Substitutions in a nanobody and their predicted effects

The target is a putative Se/S carrier protein-like domain-containing protein from the Terrabacteria group.

Target sequence: MPLRKKPACVIAFSSTSAAMAAEACFQERGLPGRIIPLPREISEGCGLSWKADPKDEEALTKALDDAGIAYDRTYLVTI

Starting nanobody, numbered sequentially along the chain: QVQLVEYGGGSVQAGGYLRLSCVASGSLSSIDWDGWYRQAPGKERELVASISSDGGTRYADSVKGRFTISRDNAKNTVYLQMNSLKPEDTAVYYCAALREGPYSLLYWGQGTQVTVSS

Structure prediction before any mutation:
Amino acid sequence: MPLRKKPACVIAFSSTSAAMAAEACFQERGLPGRIIPLPREISEGCGLSWKADPKDEEALTKALDDAGIAYDRTYLVTI
Amino acid sequence: QVQLVEYGGGSVQAGGYLRLSCVASGSLSSIDWDGWYRQAPGKERELVASISSDGGTRYADSVKGRFTISRDNAKNTVYLQMNSLKPEDTAVYYCAALREGPYSLLYWGQGTQVTVSS
């Protein structure tokens, strides 16, 4: 299938441990998305990020807040 | 299953050089991204350098101009050339690979010690 860029929610983390905790949290809860390298458009962060559909942003950030997992911020990027 | 093995660690004097290699083996379908991280005692694992599938690179500010990441796809090997080494570069160095899939496909090697003495 041809790959086309589309808007995505990207959650950036300030530490590698936070990114790995977030991945475990999302997988345990069956939440959508996957870990990706931090896109080049984002110059700050630990080099790892979570990519998901923009419609899922609120559920993902609520899960992080409920679990006490720190993140830097979310981005809307076309990738 | 993917396995990553680091080679090339050791002890050198400040100003010296080392070249690390990370050999990937196992069931590889695709690798989207390779990276080198390091972890000093009592510190978090931090990104040192990364290389994407299109060849784009990223470096931590503390190593820019001194370290170079490269990849040999024919050998499934990622290299980190470390020049002008400083005592603050002392750490366990880990390679990481990220492969596309339905679950998280972030793989880590077991690490190789780099020690830089003054």

Every structure and effect on binding described here is a computational prediction, not a measurement.

What happens when the starting nanobody receives S52N in CDR2 with S104A and L106G in CDR3?

Prediction: The combination is harmful. In the parent, meaning the best design so far, Ser104 hydrogen-bonds to target Glu23, Leu106 rests against target Ile35 and Leu48, and Ser52 grazes target Arg40. The variant has no reliable binding arrangement. Losing both a hydroxyl and a hydrophobic side chain could explain this, but their effects cannot be separated.

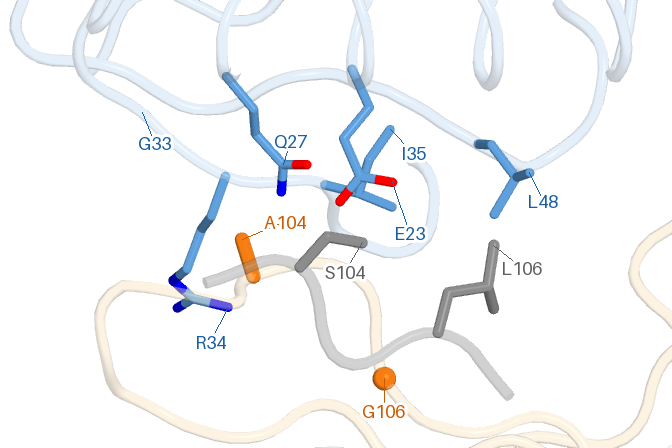
S104A and L106G near target Glu23, Ile35 and Leu48, with old side chains gray, new ones orange and target residues blue. Dashes in these pictures mark polar contacts in a single prediction; a bond that most other predictions lack is treated as absent in the text.

How does L98V in CDR3 fare?

Prediction: It diminishes binding. Leu98 lies against target Ile35, Ile36 and Pro37, and with valine the complex becomes uncertain. The shorter side chain may not reach this hydrophobic strand from the parent's position.

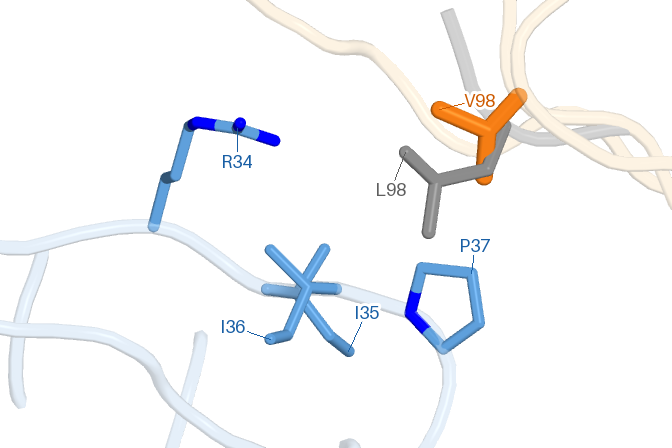
L98V laid onto the parent's pose, near target Ile35, Ile36 and Pro37.

Does G55K in CDR2 make a difference?

Prediction: It is harmless, with no real gain. Neither glycine nor lysine keeps contact with the target. Elsewhere, binder Trp33 reaches target Leu48 and Ser104 bonds to the backbone of target Ile35, without apparent benefit. The parent stays.

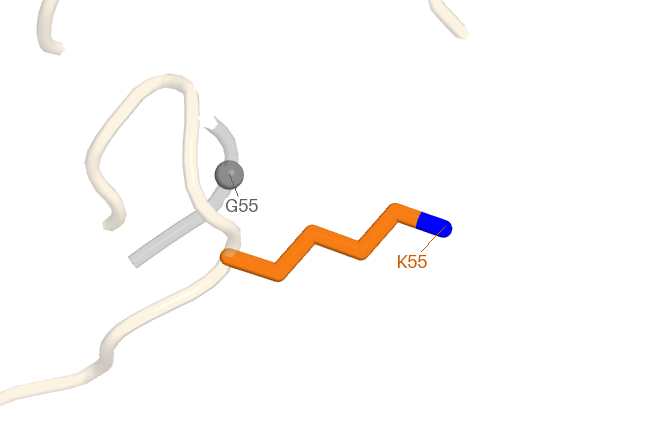
G55K, with no target residue close enough to draw.

What about S52Y, S104K and L106W together?

Prediction: Binding is about the same. Tyr52 leans on target Arg40 and hydrogen-bonds to the backbone of target Leu38, while Trp106 adds target Pro37 to leucine's contacts. Lys104, however, gives up the bond to target Glu23 and sits against the positively charged target Arg34. Better packing and charge repulsion may cancel, and the substitutions are not kept.

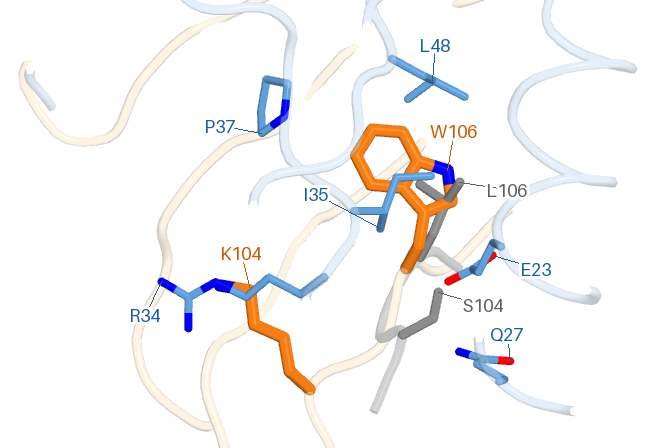
L106W and S104K near target Arg34, Ile35, Pro37 and Leu48.

Does T57S in CDR2 matter?

Prediction: Binding is essentially unchanged, and threonine stays. Both residues only brush target Arg40, so the missing methyl group probably contributes little. Binder Leu106 loses its contact with target Ile35 at no evident cost.

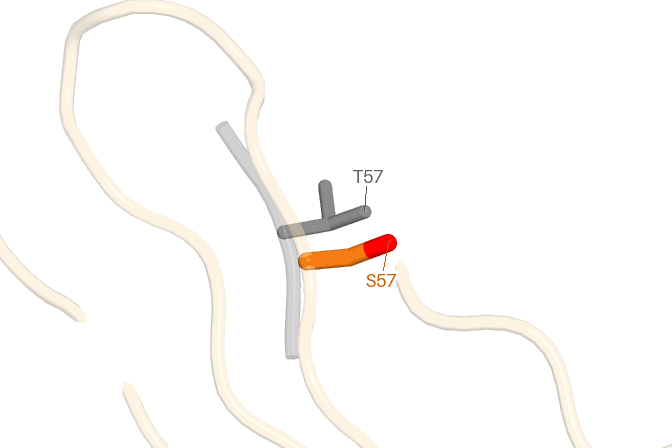
T57S, with no target residue near enough to show.

What follows from S52T combined with Y103D and L105K in CDR3?

Prediction: The set is harmless but brings no advantage, so it is dropped. Thr52 loses serine's faint touch on target Arg40, and positions 103 and 105 have no lasting target contact before or after. The new charges probably sit too far away to matter.

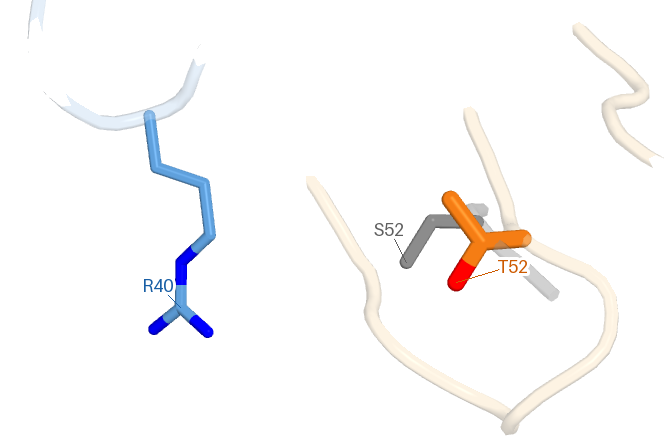
S52T beside target Arg40.

How does L98I compare with the parent?

Prediction: It boosts binding and becomes the new parent. Ile98 keeps leucine's contacts with target Ile36 and Pro37 but loses the one with Ile35, so the contacts alone do not explain the gain. Isoleucine is the same size as leucine but branches nearer the backbone, which may suit the loop's shape.

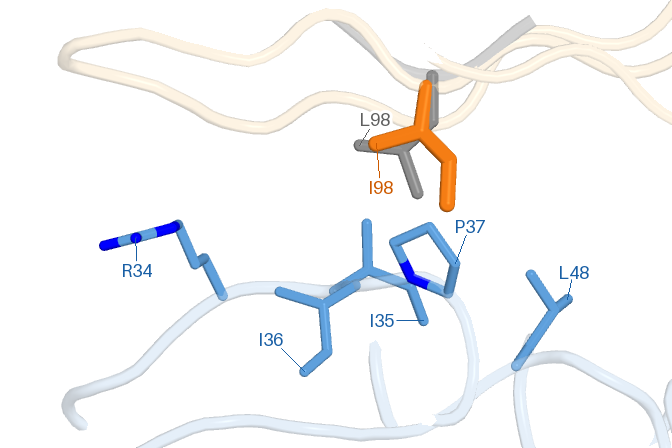
L98I near target Ile35, Ile36 and Pro37.

With Ile98 in place, what does S104A do?

Prediction: It leaves binding about level and is not adopted. In this parent, Ser104 both touches and hydrogen-bonds to target Arg34. Alanine preserves the touch without the bond, suggesting that the hydroxyl is dispensable in this arrangement.

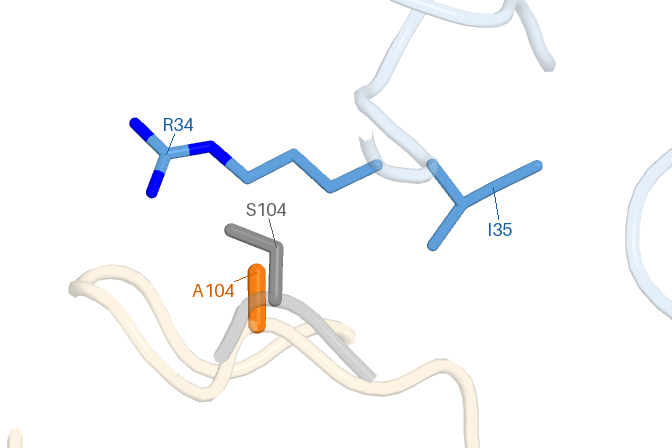
S104A beside target Arg34 and Ile35.

What if CDR3 takes I98V, Y103P and S104T?

Prediction: The variant is a much poorer binder, with no dependable placement on the target. Valine shortens the side chain that meets target Ile36 and Pro37, and threonine alters the one at target Arg34. Tyr103 has no stable contact, but proline could distort the loop. No single cause is isolated.

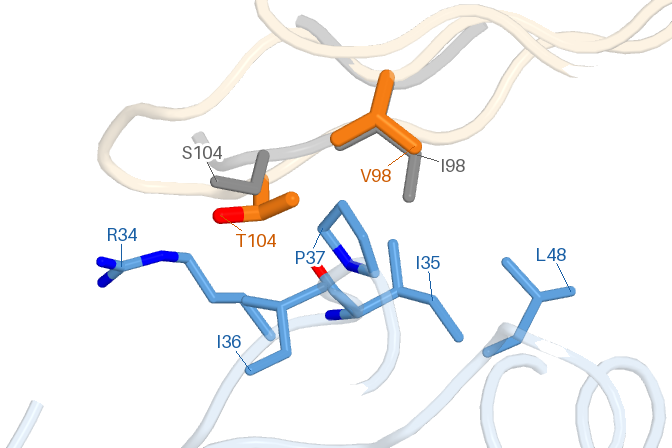
S104T and I98V laid onto the parent's pose, near target Arg34, Ile36 and Pro37.

How do R58G in CDR2, S104K and L105H fare together?

Prediction: They diminish binding sharply, and the complex is left unresolved. In the parent, Arg58 skims target Leu38, Arg40, Ile42 and Ser43, and Leu105 grazes target Ile35. Removing the arginine side chain may hurt, as may putting lysine where Ser104 meets target Arg34.

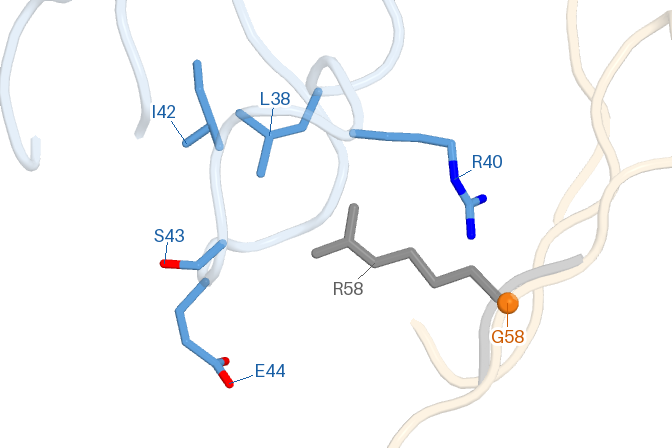
R58G laid onto the parent's pose, near target Leu38, Arg40, Ile42 and Ser43.

And S104K by itself?

Prediction: It is very harmful, leaving no trustworthy bound structure. A small partner for target Arg34 becomes a long side chain of like charge, so repulsion or crowding is plausible. Lysine was tolerated earlier alongside Tyr52 and Trp106, in another parent, where their added contacts may have compensated.

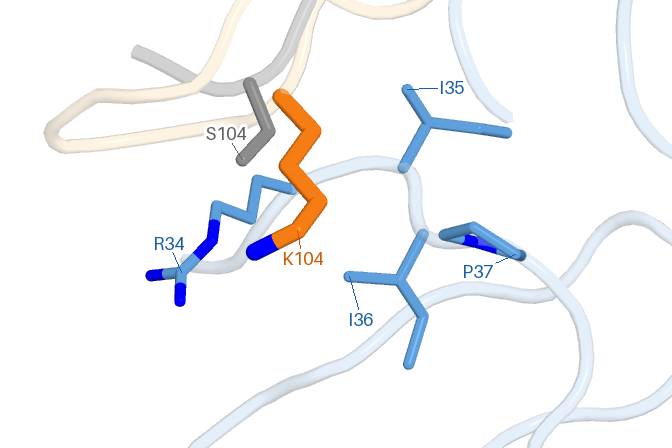
S104K laid onto the parent's pose, near target Arg34 and Ile35.

What comes of D34L in CDR1 with I98L and L105Y?

Prediction: Binding is greatly diminished, and the nanobody finds no clear position. Restoring Leu98 undoes a helpful substitution at target Ile36 and Pro37. Binder Asp34 has no persistent target contact and Leu105 only skims target Ile35, so the contacts say little about why the loss is so large.

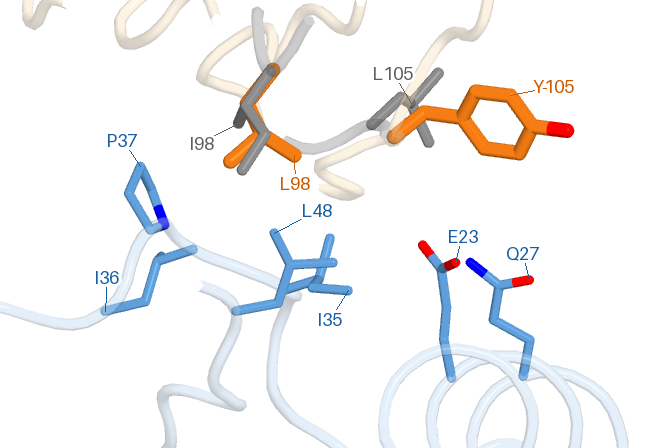
I98L and L105Y near target Ile35, Ile36 and Pro37.

What do I98V, E100F and S104T do together in CDR3?

Prediction: They make a much better binder, which becomes the parent. The nanobody shifts on the target. Where Glu100 only brushed target Arg34, Phe100 lies against target Ile35, Ile36, Pro37 and Leu48, a hydrophobic patch well suited to an aromatic ring. Val98 moves from target Ile36 and Pro37 to Leu48. Thr104 leaves target Arg34, nestles against target Met20 and Ile35, and hydrogen-bonds to target Glu23 through both backbone and side chain.

Binder Trp33, Leu47 and Arg58 gain packing against target Gly47, Cys46 and Leu38, respectively, while framework Glu44 and Arg45 lose their bonds to target Ser17 and Thr16. Since I98V and S104T also appeared in a much poorer variant, Phe100 is a tempting explanation, but that variant carried Y103P too, so the credit belongs to the combination.

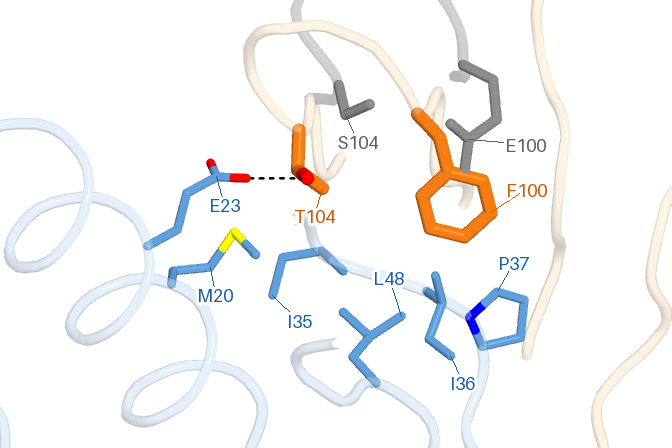
S104T and E100F, with the old binder laid onto the new pose, near target Met20, Glu23, Ile35 and Pro37.

How does this parent respond to W33Y in CDR1, R58Y and P102M in CDR3?

Prediction: The trio is strongly harmful, and no convincing complex forms. Trp33 covers target Pro37 and Gly47, and the backbone of Pro102 bonds to target Gln27. Arg58 now hydrogen-bonds to the backbone of target Leu38, Pro39, Ile42 and Ser43, a network that tyrosine's lone hydroxyl could hardly reproduce. Any of the three substitutions may contribute.

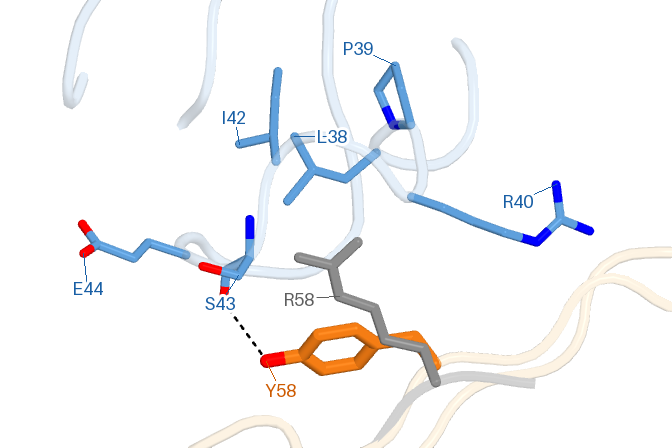
R58Y beside target Leu38, Pro39, Ile42 and Ser43.

What does R58E do alone?

Prediction: It is a poorer binder. Glu58 leans on target Arg40 and forms a salt bridge with it, but arginine's backbone bonds disappear, as does the bond from binder Thr57 to target Arg40. Binder Leu106 picks up target Thr16. Glutamate cannot donate hydrogen bonds to backbone carbonyls, and the salt bridge apparently does not repay that loss.

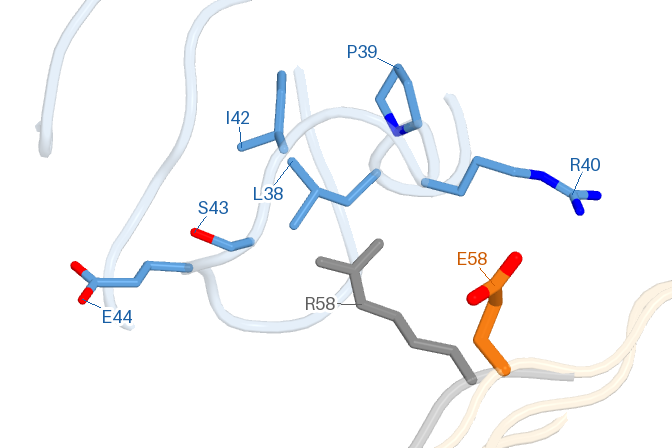
R58E near target Leu38, Arg40, Ile42 and Ser43.

What is the effect of T104K?

Prediction: Binding drops steeply, with the bound arrangement in doubt. Lysine might seem a natural partner for target Glu23, but Thr104 already bonds to it while fitting against target Met20 and Ile35. A long, charged side chain probably suits that partly hydrophobic space badly.

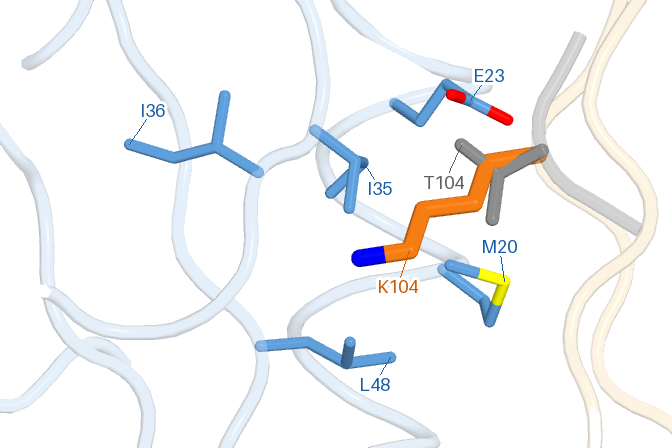
T104K laid onto the parent's pose, near target Met20, Glu23 and Ile35.

How about V98Y?

Prediction: It is highly harmful, and the nanobody cannot be placed with confidence. Val98 touches target Leu48, as does Phe100. Tyrosine's bulky ring may crowd this shared site.

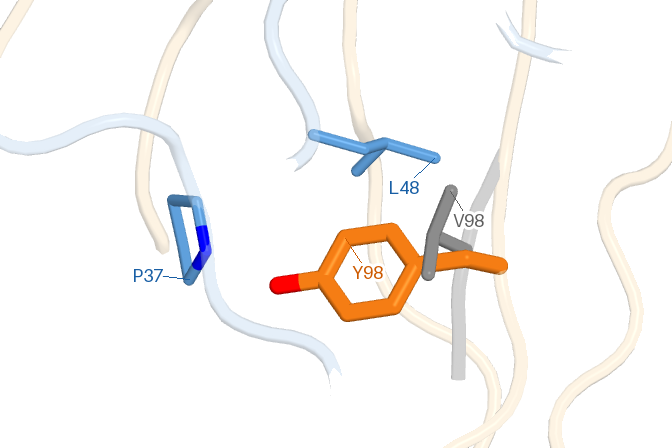
V98Y laid onto the parent's pose, near target Pro37 and Leu48.

What results from R58L, P102T and T104I?

Prediction: The variant is a far poorer binder, without a credible docked structure. Leucine cannot make Arg58's hydrogen bonds to the target loop, and isoleucine lacks Thr104's hydroxyl for target Glu23. Replacing Pro102 may also loosen the turn beside target Gln27. Their separate costs are unknown.

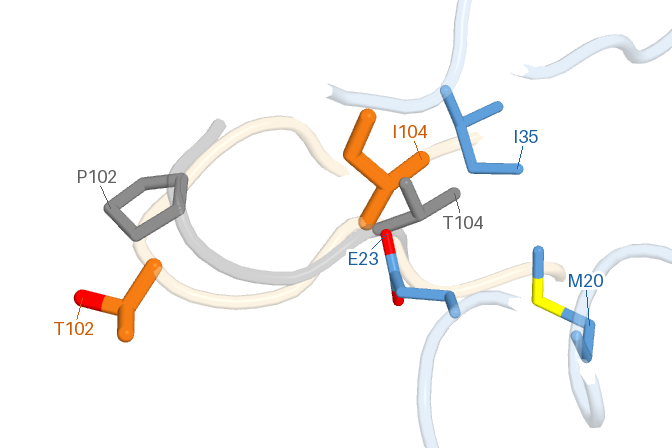
T104I and P102T laid onto the parent's pose, near target Met20, Glu23 and Ile35.

The best design overall carries L98V, E100F and S104T relative to the start. It is a much better predicted binder, with a modelled interface of moderate confidence.

Final sequence: QVQLVEYGGGSVQAGGYLRLSCVASGSLSSIDWDGWYRQAPGKERELVASISSDGGTRYADSVKGRFTISRDNAKNTVYLQMNSLKPEDTAVYYCAAVRFGPYTLLYWGQGTQVTVSS

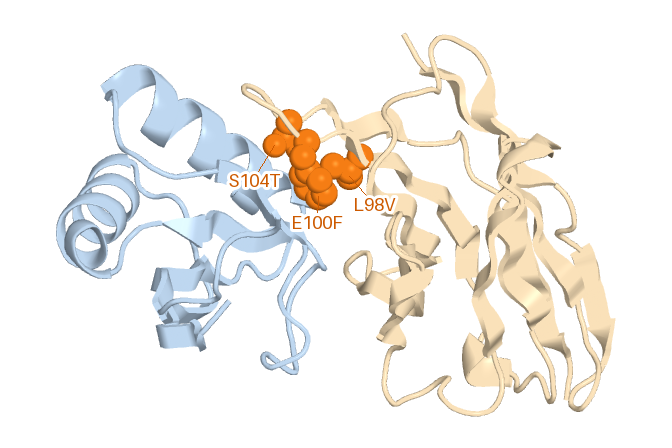
The final complex, with the target pale blue, the binder pale orange and side chains that differ from the start as orange spheres.

For this target, the predictions favor covering its Ile35, Ile36, Pro37 and Leu48 patch with an aromatic residue at binder position 100 and a compact aliphatic one at 98. Valine serves at 98 in the final combination, although isoleucine was preferred in the earlier pose. They also favor a small hydroxyl-bearing residue at 104, between target Met20, Glu23 and Ile35, and arginine at 58 to bond with the backbone of the target loop spanning Leu38 to Ser43. Binder Trp33 on target Pro37, Tyr37 and Trp108 on target Thr16, and Leu106 on target Met20 add modelled support, though none was tested alone. The predictions argue against lysine at 104, a bulky ring at 98, and trading Arg58's hydrogen bonds for a salt bridge.